# Design review: a 79-residue minibinder against a PilT domain protein

The target is a PilT protein domain protein from Cyanophyceae.

Target sequence: MYLLDTNHCSCLIFGEPTIINKIQEIGAENVAISSITEGELLYMAENSRYIADNLAIIEDFLNDISIYYVDSGTSHIYAKLKAKIMDCFAPKERNKRRKTRVHQLGINENDLWIASTAIQNNLIVVSADKDFQRIKQAWDFPLETWFDLLEN

Starting binder sequence: MKFTLKRAIERLFRRLKRMIKNGGKDDEGEYEKAMSKATILAAQFIEDAKDNPDDKEFVREAKRIMEKFKDIVELAENN

Predicted structure:
Amino acid sequence: MYLLDTNHCSCLIFGEPTIINKIQEIGAENVAISSITEGELLYMAENSRYIADNLAIIEDFLNDISIYYVDSGTSHIYAKLKAKIMDCFAPKERNKRRKTRVHQLGINENDLWIASTAIQNNLIVVSADKDFQRIKQAWDFPLETWFDLLEN
Amino acid sequence: MKFTLKRAIERLFRRLKRMIKNGGKDDEGEYEKAMSKATILAAQFIEDAKDNPDDKEFVREAKRIMEKFKDIVELAENN
């Protein structure tokens, strides 16, 4: 089961042929998103020139794909993962560590929740975002990108 | 499967119709990219249907895609 980031979803939604062919190869039943990515896709539509048309497109896509939701289990993994990230990257001095936020370590909070969803459900994250490579150093999870296929 | 490709084509068609109705070519680069992708994927879907002539649902959906694509071309010619 593959967990797509927003950029790969955009390519899928808007018909990038290499991404479409990859999904046909692996089977669409093996592709999912998190509810965090759902929110990001809906925001893209809400922030667009043609809100109603883009919402219709995004909602049609969301009805057609598996979605993993945040629950208490996700929150427990998030807390452990965030602590591991602080162990890897935050200052060791306790006062500085307490004041360190993950974005100061180059990690987006949304990506932390997406990684927690993947760890909880044993999913393969599909993203070219460097944030996931840093998160993976703290807690190993399967990570790949399909954008290398576009470089043909 | 075939539904993934068909759904991607249908999303491209919806986007193309919107671009045509809203002045057609204000984002001509985006229109050309969407039309190119729609052409590539529609041709692929039709060819896949030819390779599976006994799958009547697939053949029927390929015919519907061809008709919808024709409608988009006509809409673009009238704008």

Structures and binding effects alike are computed, not measured: each call rests on how a structure prediction model scored the interface.

## Trial 1: R14M + K37Y

The starting design was the first running best. On its first helix, R14 lay against the target's I57. On its second, K37 paired its charge with the target's E16 and rested on P17. Computed R14M + K37Y vs. the running best: positive for binding. Both substitutions were carried forward. Y37 now packed on G15, E16 and P17, while M14 only grazed I57. Binder R11 also gained a salt bridge with D60. The likely reason is that an aromatic ring suits a proline surface, though the trial did not separate the two changes.

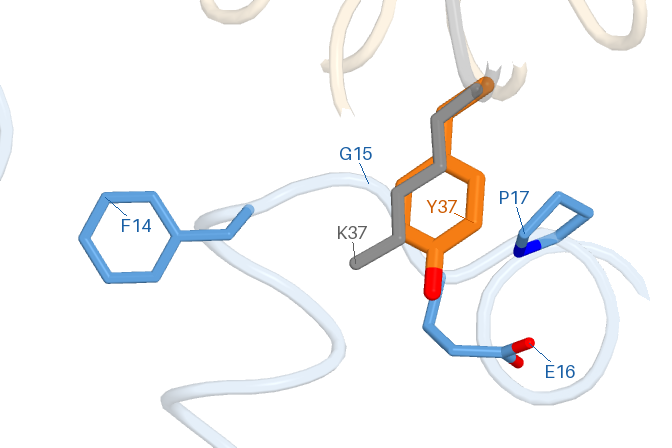
K37Y beside target residues F14, G15, E16 and P17, with the old side chain in gray, the new one in orange and the target's residues in blue. The close-ups each come from a single predicted structure, whose polar contacts are dashed; some don't hold up in repeat predictions, and the text doesn't count them.

## Trial 2: R15N + D26E + L41R + Q44L

R15 packed on the target's F14, and D26, in a loop, came only marginally near Y50. On helix 2, L41 sat against G15, P17 and I20, and Q44 hydrogen-bonded to N21. Per the model, binding after R15N + D26E + L41R + Q44L, relative to the running best, moved sharply downward, so the running best stood. The variant could not be placed on the target with any confidence. L41R probably hurt, since it puts a charge where a greasy side chain met P17 and I20, but four changes came together.

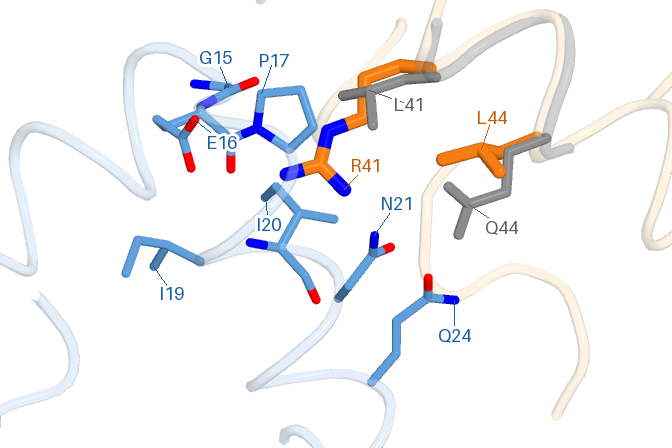
L41R and Q44L, with the variant laid onto the earlier design's pose, near target residues G15, P17, I20, N21 and Q24.

## Trial 3: R11Y

R11, in helix 1, hydrogen-bonded to the backbone of the target's I13, packed on I57 and formed a salt bridge with D60. If this binder was edited by R11Y, it was predicted to bind the target less strongly, and the substitution was dropped. Y11 still reached I13, I57 and D60, with a hydrogen bond to D60. A tyrosine carries no positive charge, so the lost salt bridge is the likely cost in this context.

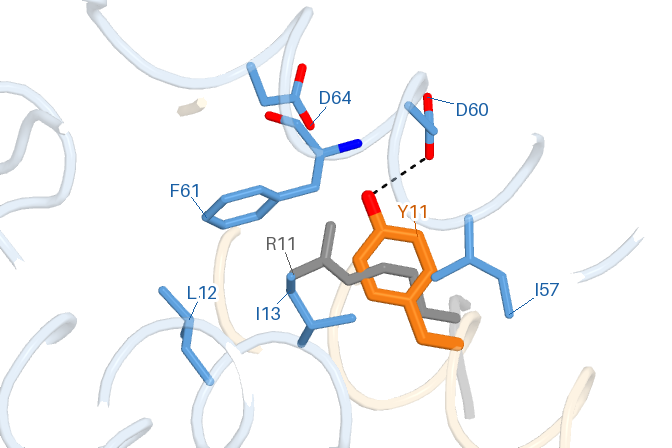
R11Y near target residues I13, I57, D60, F61 and D64.

## Trial 4: F3L

F3, in the loop ahead of helix 1, had no lasting contact with the target. Predicted binding by the F3L variant surpassed that of the running best, and L3 was kept. The new leucine settled against L12, V31, F61, D64 and I65, and its backbone hydrogen-bonded with that of D64. R11 also came to pack on D60, and M14 on A56. A smaller, flexible greasy side chain probably fitted this mostly hydrophobic patch better than the bulky ring.

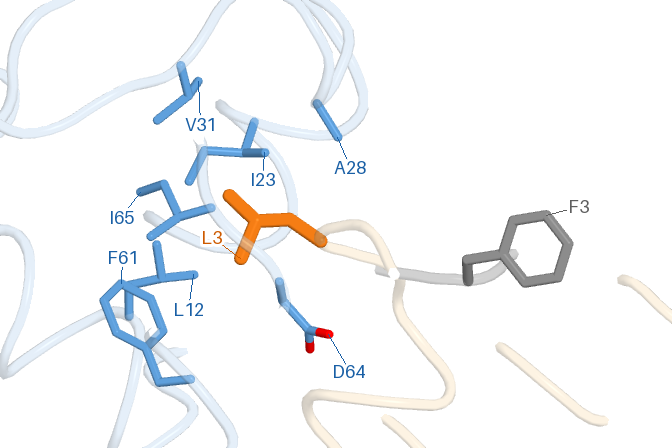
F3L, with the old binder laid onto the new pose, near target residues L12, V31, F61, D64 and I65.

## Trial 5: A8M + R18S + G24N

A8 packed on the target's I20, and R18 on Y50 and D53. G24, in the loop after helix 1, made no steady contact. The sequence containing A8M + R18S + G24N was predicted to bind the target more tightly, and all three substitutions were carried forward. M8 still packed on I20, S18 hydrogen-bonded to D53, and N24 remained clear of the target. N22 gained a hydrogen bond to D53, R11 packed on I57, and M14 on D60. The longer greasy side chain at 8 may have helped, but the trial cannot apportion the gain.

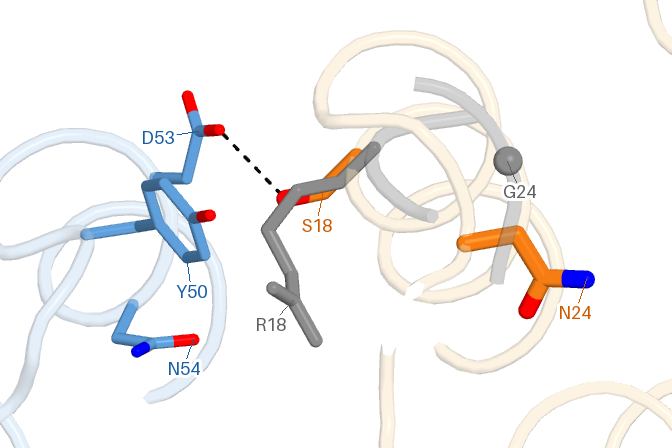
R18S and G24N near target residues Y50, D53 and N54.

## Trial 6: L3Y + R11Q + R15Q + I40V

L3 packed on F61, D64 and I65 and kept its backbone bond to D64. R11 packed on I57, D60 and F61 and made salt bridges with D60 and D64. R15 lay on F14, and I40, in helix 2, on P17. Computed L3Y + R11Q + R15Q + I40V vs. the running best: strongly negative for binding. The running best was unchanged, and the model offered no dependable placement. Glutamine has no charge to offer the target's two aspartates, a plausible part of the loss among four changes.

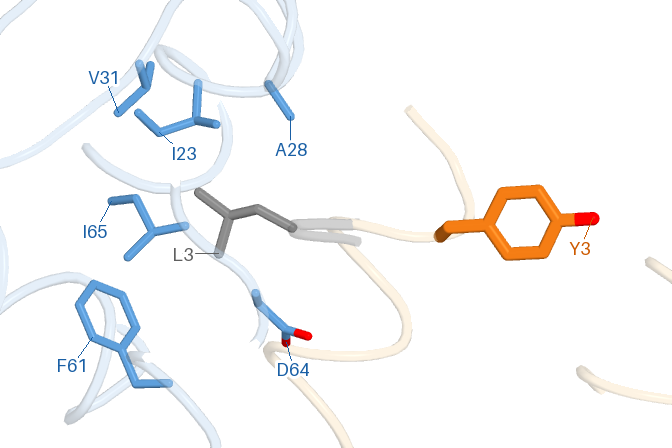
L3Y, with the variant laid onto the earlier design's pose, near target residues V31, F61, D64 and I65.

## Trial 7: R11Y

The substitution from trial 3 was tried again, now with L3, M8, S18 and N24 in place. R11 still held D60 and D64 through salt bridges and packed on I57, D60 and F61. Per the model, binding after R11Y, relative to the running best, moved far downward, and R11 was retained. The binder took up a different pose, in which Y11 rested on E16 and P17 instead. Loss of the positive charge facing the two aspartates may have loosened the original arrangement.

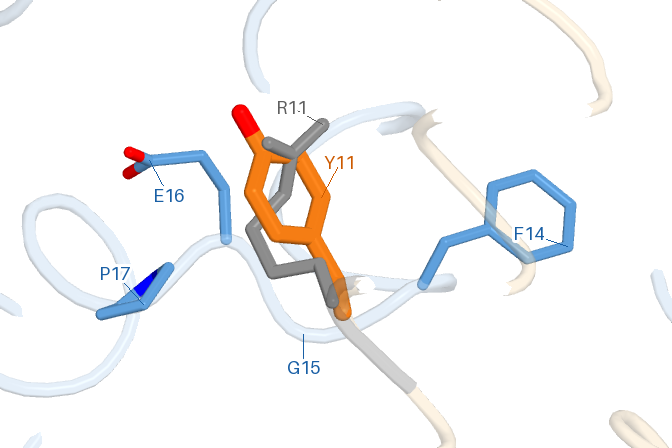
R11Y, with the old binder laid onto the new pose, near target residues F14, G15, E16 and P17.

## Trial 8: R15K + N22S + Y37K

R15 packed on F14. N22, near the end of helix 1, packed on Y50 and hydrogen-bonded to D53. Y37 covered G15, E16 and P17. If this binder was edited by R15K + N22S + Y37K, it was expected to bind the target much less strongly, so none of the three was kept. No reliable pose emerged. Y37K restored the starting residue and removed the aromatic ring from the proline, which may have contributed, though the three effects cannot be separated.

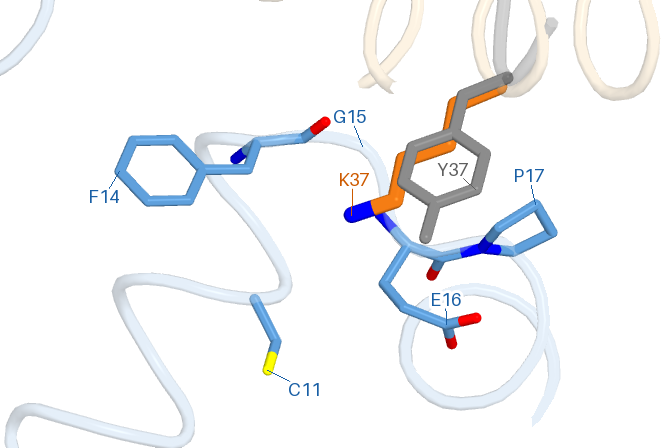
Y37K, with the variant laid onto the earlier design's pose, near target residues F14, G15, E16 and P17.

## Trial 9: R7Q + S18G

R7, early in helix 1, formed salt bridges with D60 and D64 and packed on D64. S18 hydrogen-bonded to D53. Predicted binding by the R7Q + S18G variant trailed that of the running best by a wide margin, and the running best stayed. The model could not settle the variant on the target. R7Q removes a positive charge facing two negative ones, and S18G removes a hydrogen-bonding side chain; either or both could account for the fall.

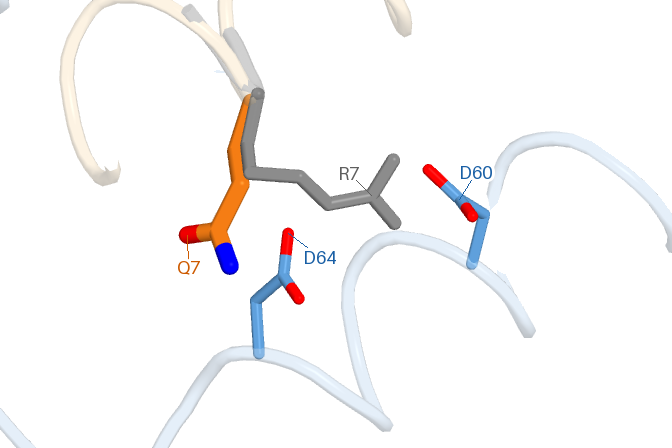
R7Q, with the variant laid onto the earlier design's pose, near target residues D60 and D64.

## Trial 10: R11Y + R15H + N22H + D48Q

R11 again held D60 and D64, R15 packed on F14, and N22 touched Y50 and hydrogen-bonded to D53. D48, in helix 2, had no steady contact. The sequence containing R11Y + R15H + N22H + D48Q was predicted to bind the target more tightly, and it became the running best. Y11 packed on I13, D60 and F61 and hydrogen-bonded to D64. H15 and H22 kept their predecessors' contacts, and Q48 hydrogen-bonded to Q24. M1 now packed on N63, and M8 reached L12 and I23, while Q44 lost its bond to N21. Since R11Y alone had fared badly, its companions probably mattered, but which ones is unknown.

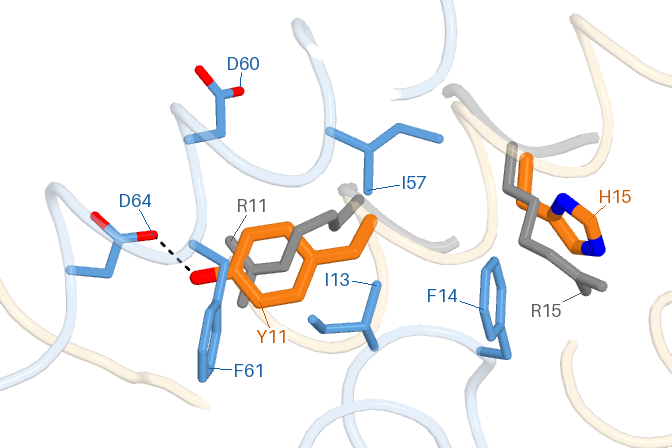
R11Y and R15H near target residues I13, F14, D60, F61 and D64.

## Trial 11: K21R + L75A

Neither K21, in helix 1, nor L75, in helix 3, had a steady target contact. Computed K21R + L75A vs. the running best: strongly negative for binding. Both were dropped. The new residues did not touch the target either, yet the pose shifted: L5 and Q48 lost Q24, and M14 lost D60. The direct contacts do not explain why. L75A does shrink a greasy side chain, which might have disturbed the binder's own packing.

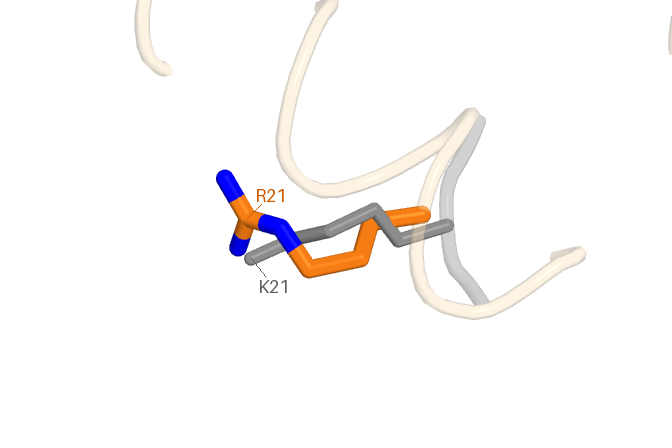
K21R, with the old binder laid onto the new pose and no target residue close enough to be drawn.

## Trial 12: Q48R

Q48 hydrogen-bonded to the target's Q24. Per the model, binding after Q48R, relative to the running best, moved downward, and Q48 stayed. R48 made the same hydrogen bond, so the contacts leave the drop unexplained.

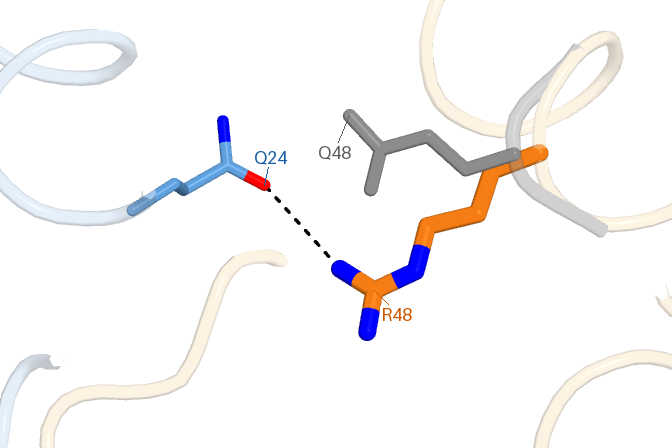
Q48R near target residue Q24.

## Trial 13: M1S + M19L + K21R

M1, at the start of the chain, packed on N63 and D64, while M19 and K21 had no steady target contact. If this binder was edited by M1S + M19L + K21R, it was predicted to bind the target far less strongly, and the running best was unchanged. The modelled complex was too uncertain to read. Serine is too short to replace methionine's packing, one possible factor among three.

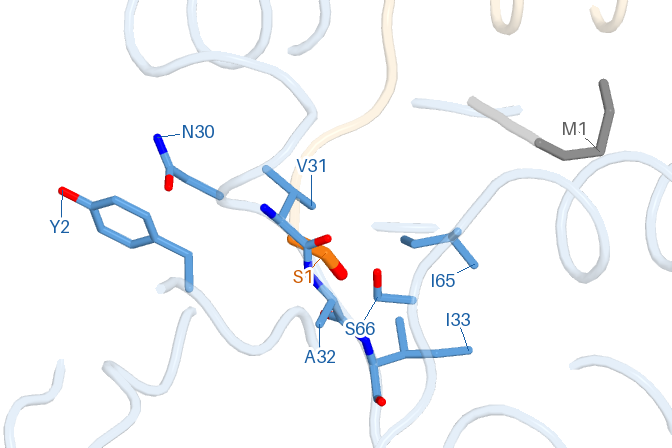
M1S, with the variant laid onto the earlier design's pose, near target residues Y2, N30, V31, I33 and I65.

## Trial 14: L5V + I40H

L5 packed on Q24, and I40 on P17. Predicted binding by the L5V + I40H variant trailed that of the running best, and neither substitution was adopted. V5 and H40 kept those contacts, but L3 moved off F61 onto A28 and D64, and M1 lost N63. Valine is smaller and histidine more polar, so weaker greasy packing is a reasonable guess.

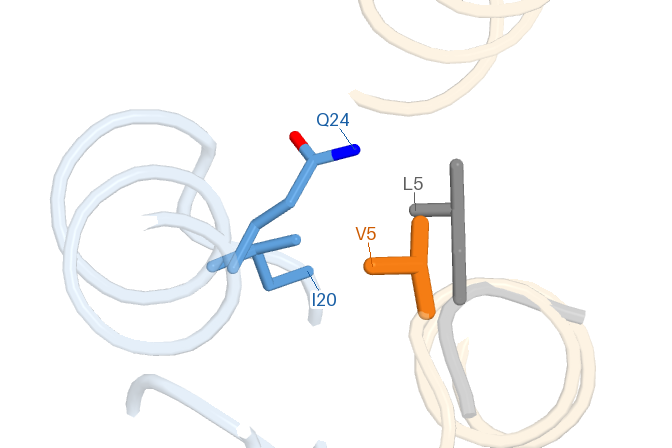
L5V near target residues I20 and Q24.

## Trial 15: M1S + K6A + R7N

M1 packed on N63 and D64, K6 had no steady contact, and R7 held D60 and D64 through salt bridges. The sequence containing M1S + K6A + R7N was predicted to bind the target much more loosely, so the running best stood. Again the variant found no convincing position. Asparagine cannot supply R7's positive charge, a likely contributor alongside the shortened M1.

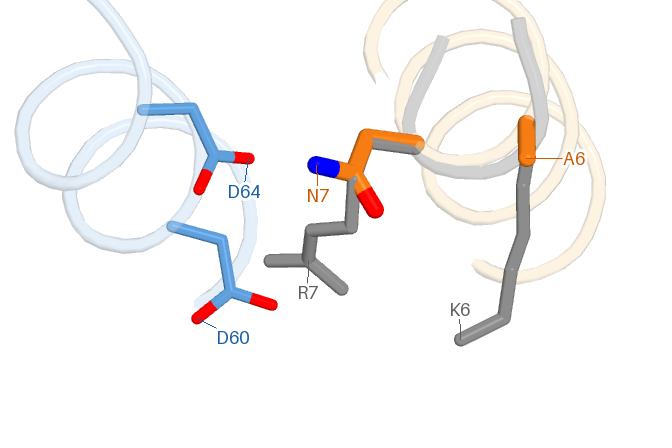
R7N and K6A, with the variant laid onto the earlier design's pose, near target residues D60 and D64.

## Trial 16: M1S + Y37F

M1 made the same contacts, and Y37 packed on G15, E16 and P17. Computed M1S + Y37F vs. the running best: strongly negative for binding. Neither was kept, and the pose could not be trusted. Y37F keeps the ring but loses the hydroxyl, while M1S loses bulk; the trial does not say which mattered.

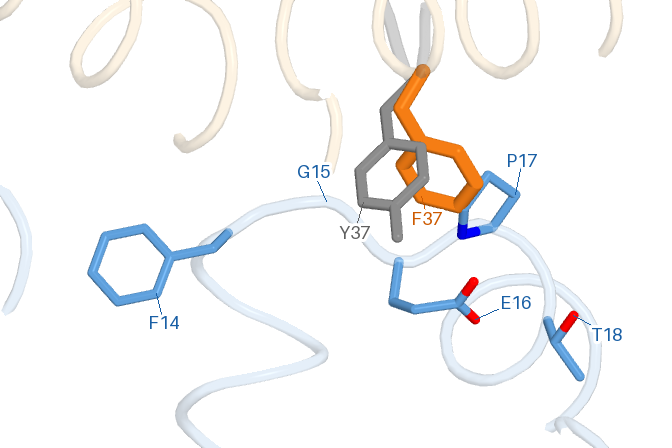
Y37F, with the variant laid onto the earlier design's pose, near target residues F14, G15, E16, P17 and T18.

## Trial 17: M1W + K2R + Y37F + Q48E

M1 packed on N63 and D64, K2 came only slightly near D64, Y37 covered G15, E16 and P17, and Q48 hydrogen-bonded to Q24. Per the model, binding after M1W + K2R + Y37F + Q48E, relative to the running best, moved steeply downward, and all four were dropped. No firm pose was obtained. Tryptophan may be too bulky for the spot M1 filled, but the combination hides any single cause.

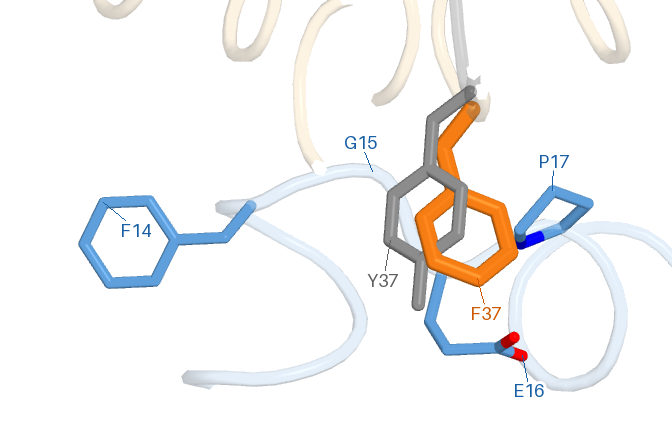
Y37F, with the variant laid onto the earlier design's pose, near target residues F14, G15, E16 and P17.

## The final design

The overall best was the variant from trial 10, predicted to bind far better than the starting design, with a confidently modelled interface.

Final binder sequence: MKLTLKRMIEYLFMHLKSMIKHGNKDDEGEYEKAMSYATILAAQFIEQAKDNPDDKEFVREAKRIMEKFKDIVELAENN

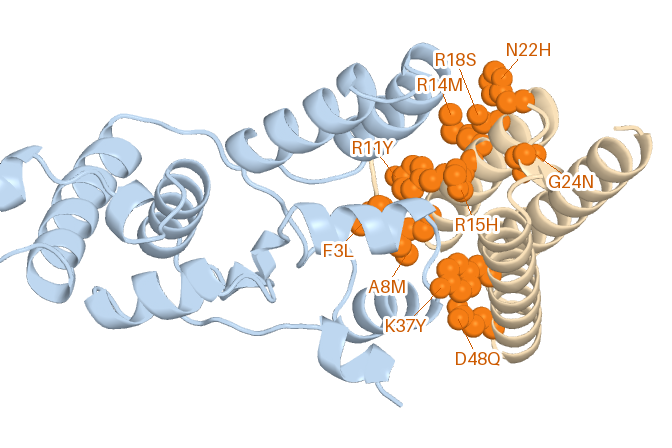
The whole final complex, with the target in pale blue, the binder in pale orange and the side chains that differ from the start as orange spheres.

## What this target wants from a binder

The predictions favor a first helix that answers the target's acidic side chains. R7 faces D60 and D64, and both sets that removed its charge fell far. Position 11 depends on context: arginine beat tyrosine in two single-substitution trials, yet tyrosine belonged to the winning set of trial 10. Near D53, small or polar side chains at 18 and 22 were accepted.

Between these contacts, the predictions favor greasy side chains of the right size. Leucine at 3 is the clearest case, because F3L was tested alone. Methionine at 1 and 8 looks useful, though every test there included other changes, and L5 and I40 are best left alone for the same tentative reason.

On the second helix, tyrosine at 37 and leucine at 41 cover the surface around G15 and P17. Lysine or phenylalanine at 37, and arginine at 41, appeared only in sets that lost. Glutamine at 48 is favored over arginine, although both reached Q24.

The predictions advise against stripping charge from R7, shortening M1, or placing a charge at 41. They also urge care away from the interface: K21R + L75A touched nothing on the target and still shifted the pose.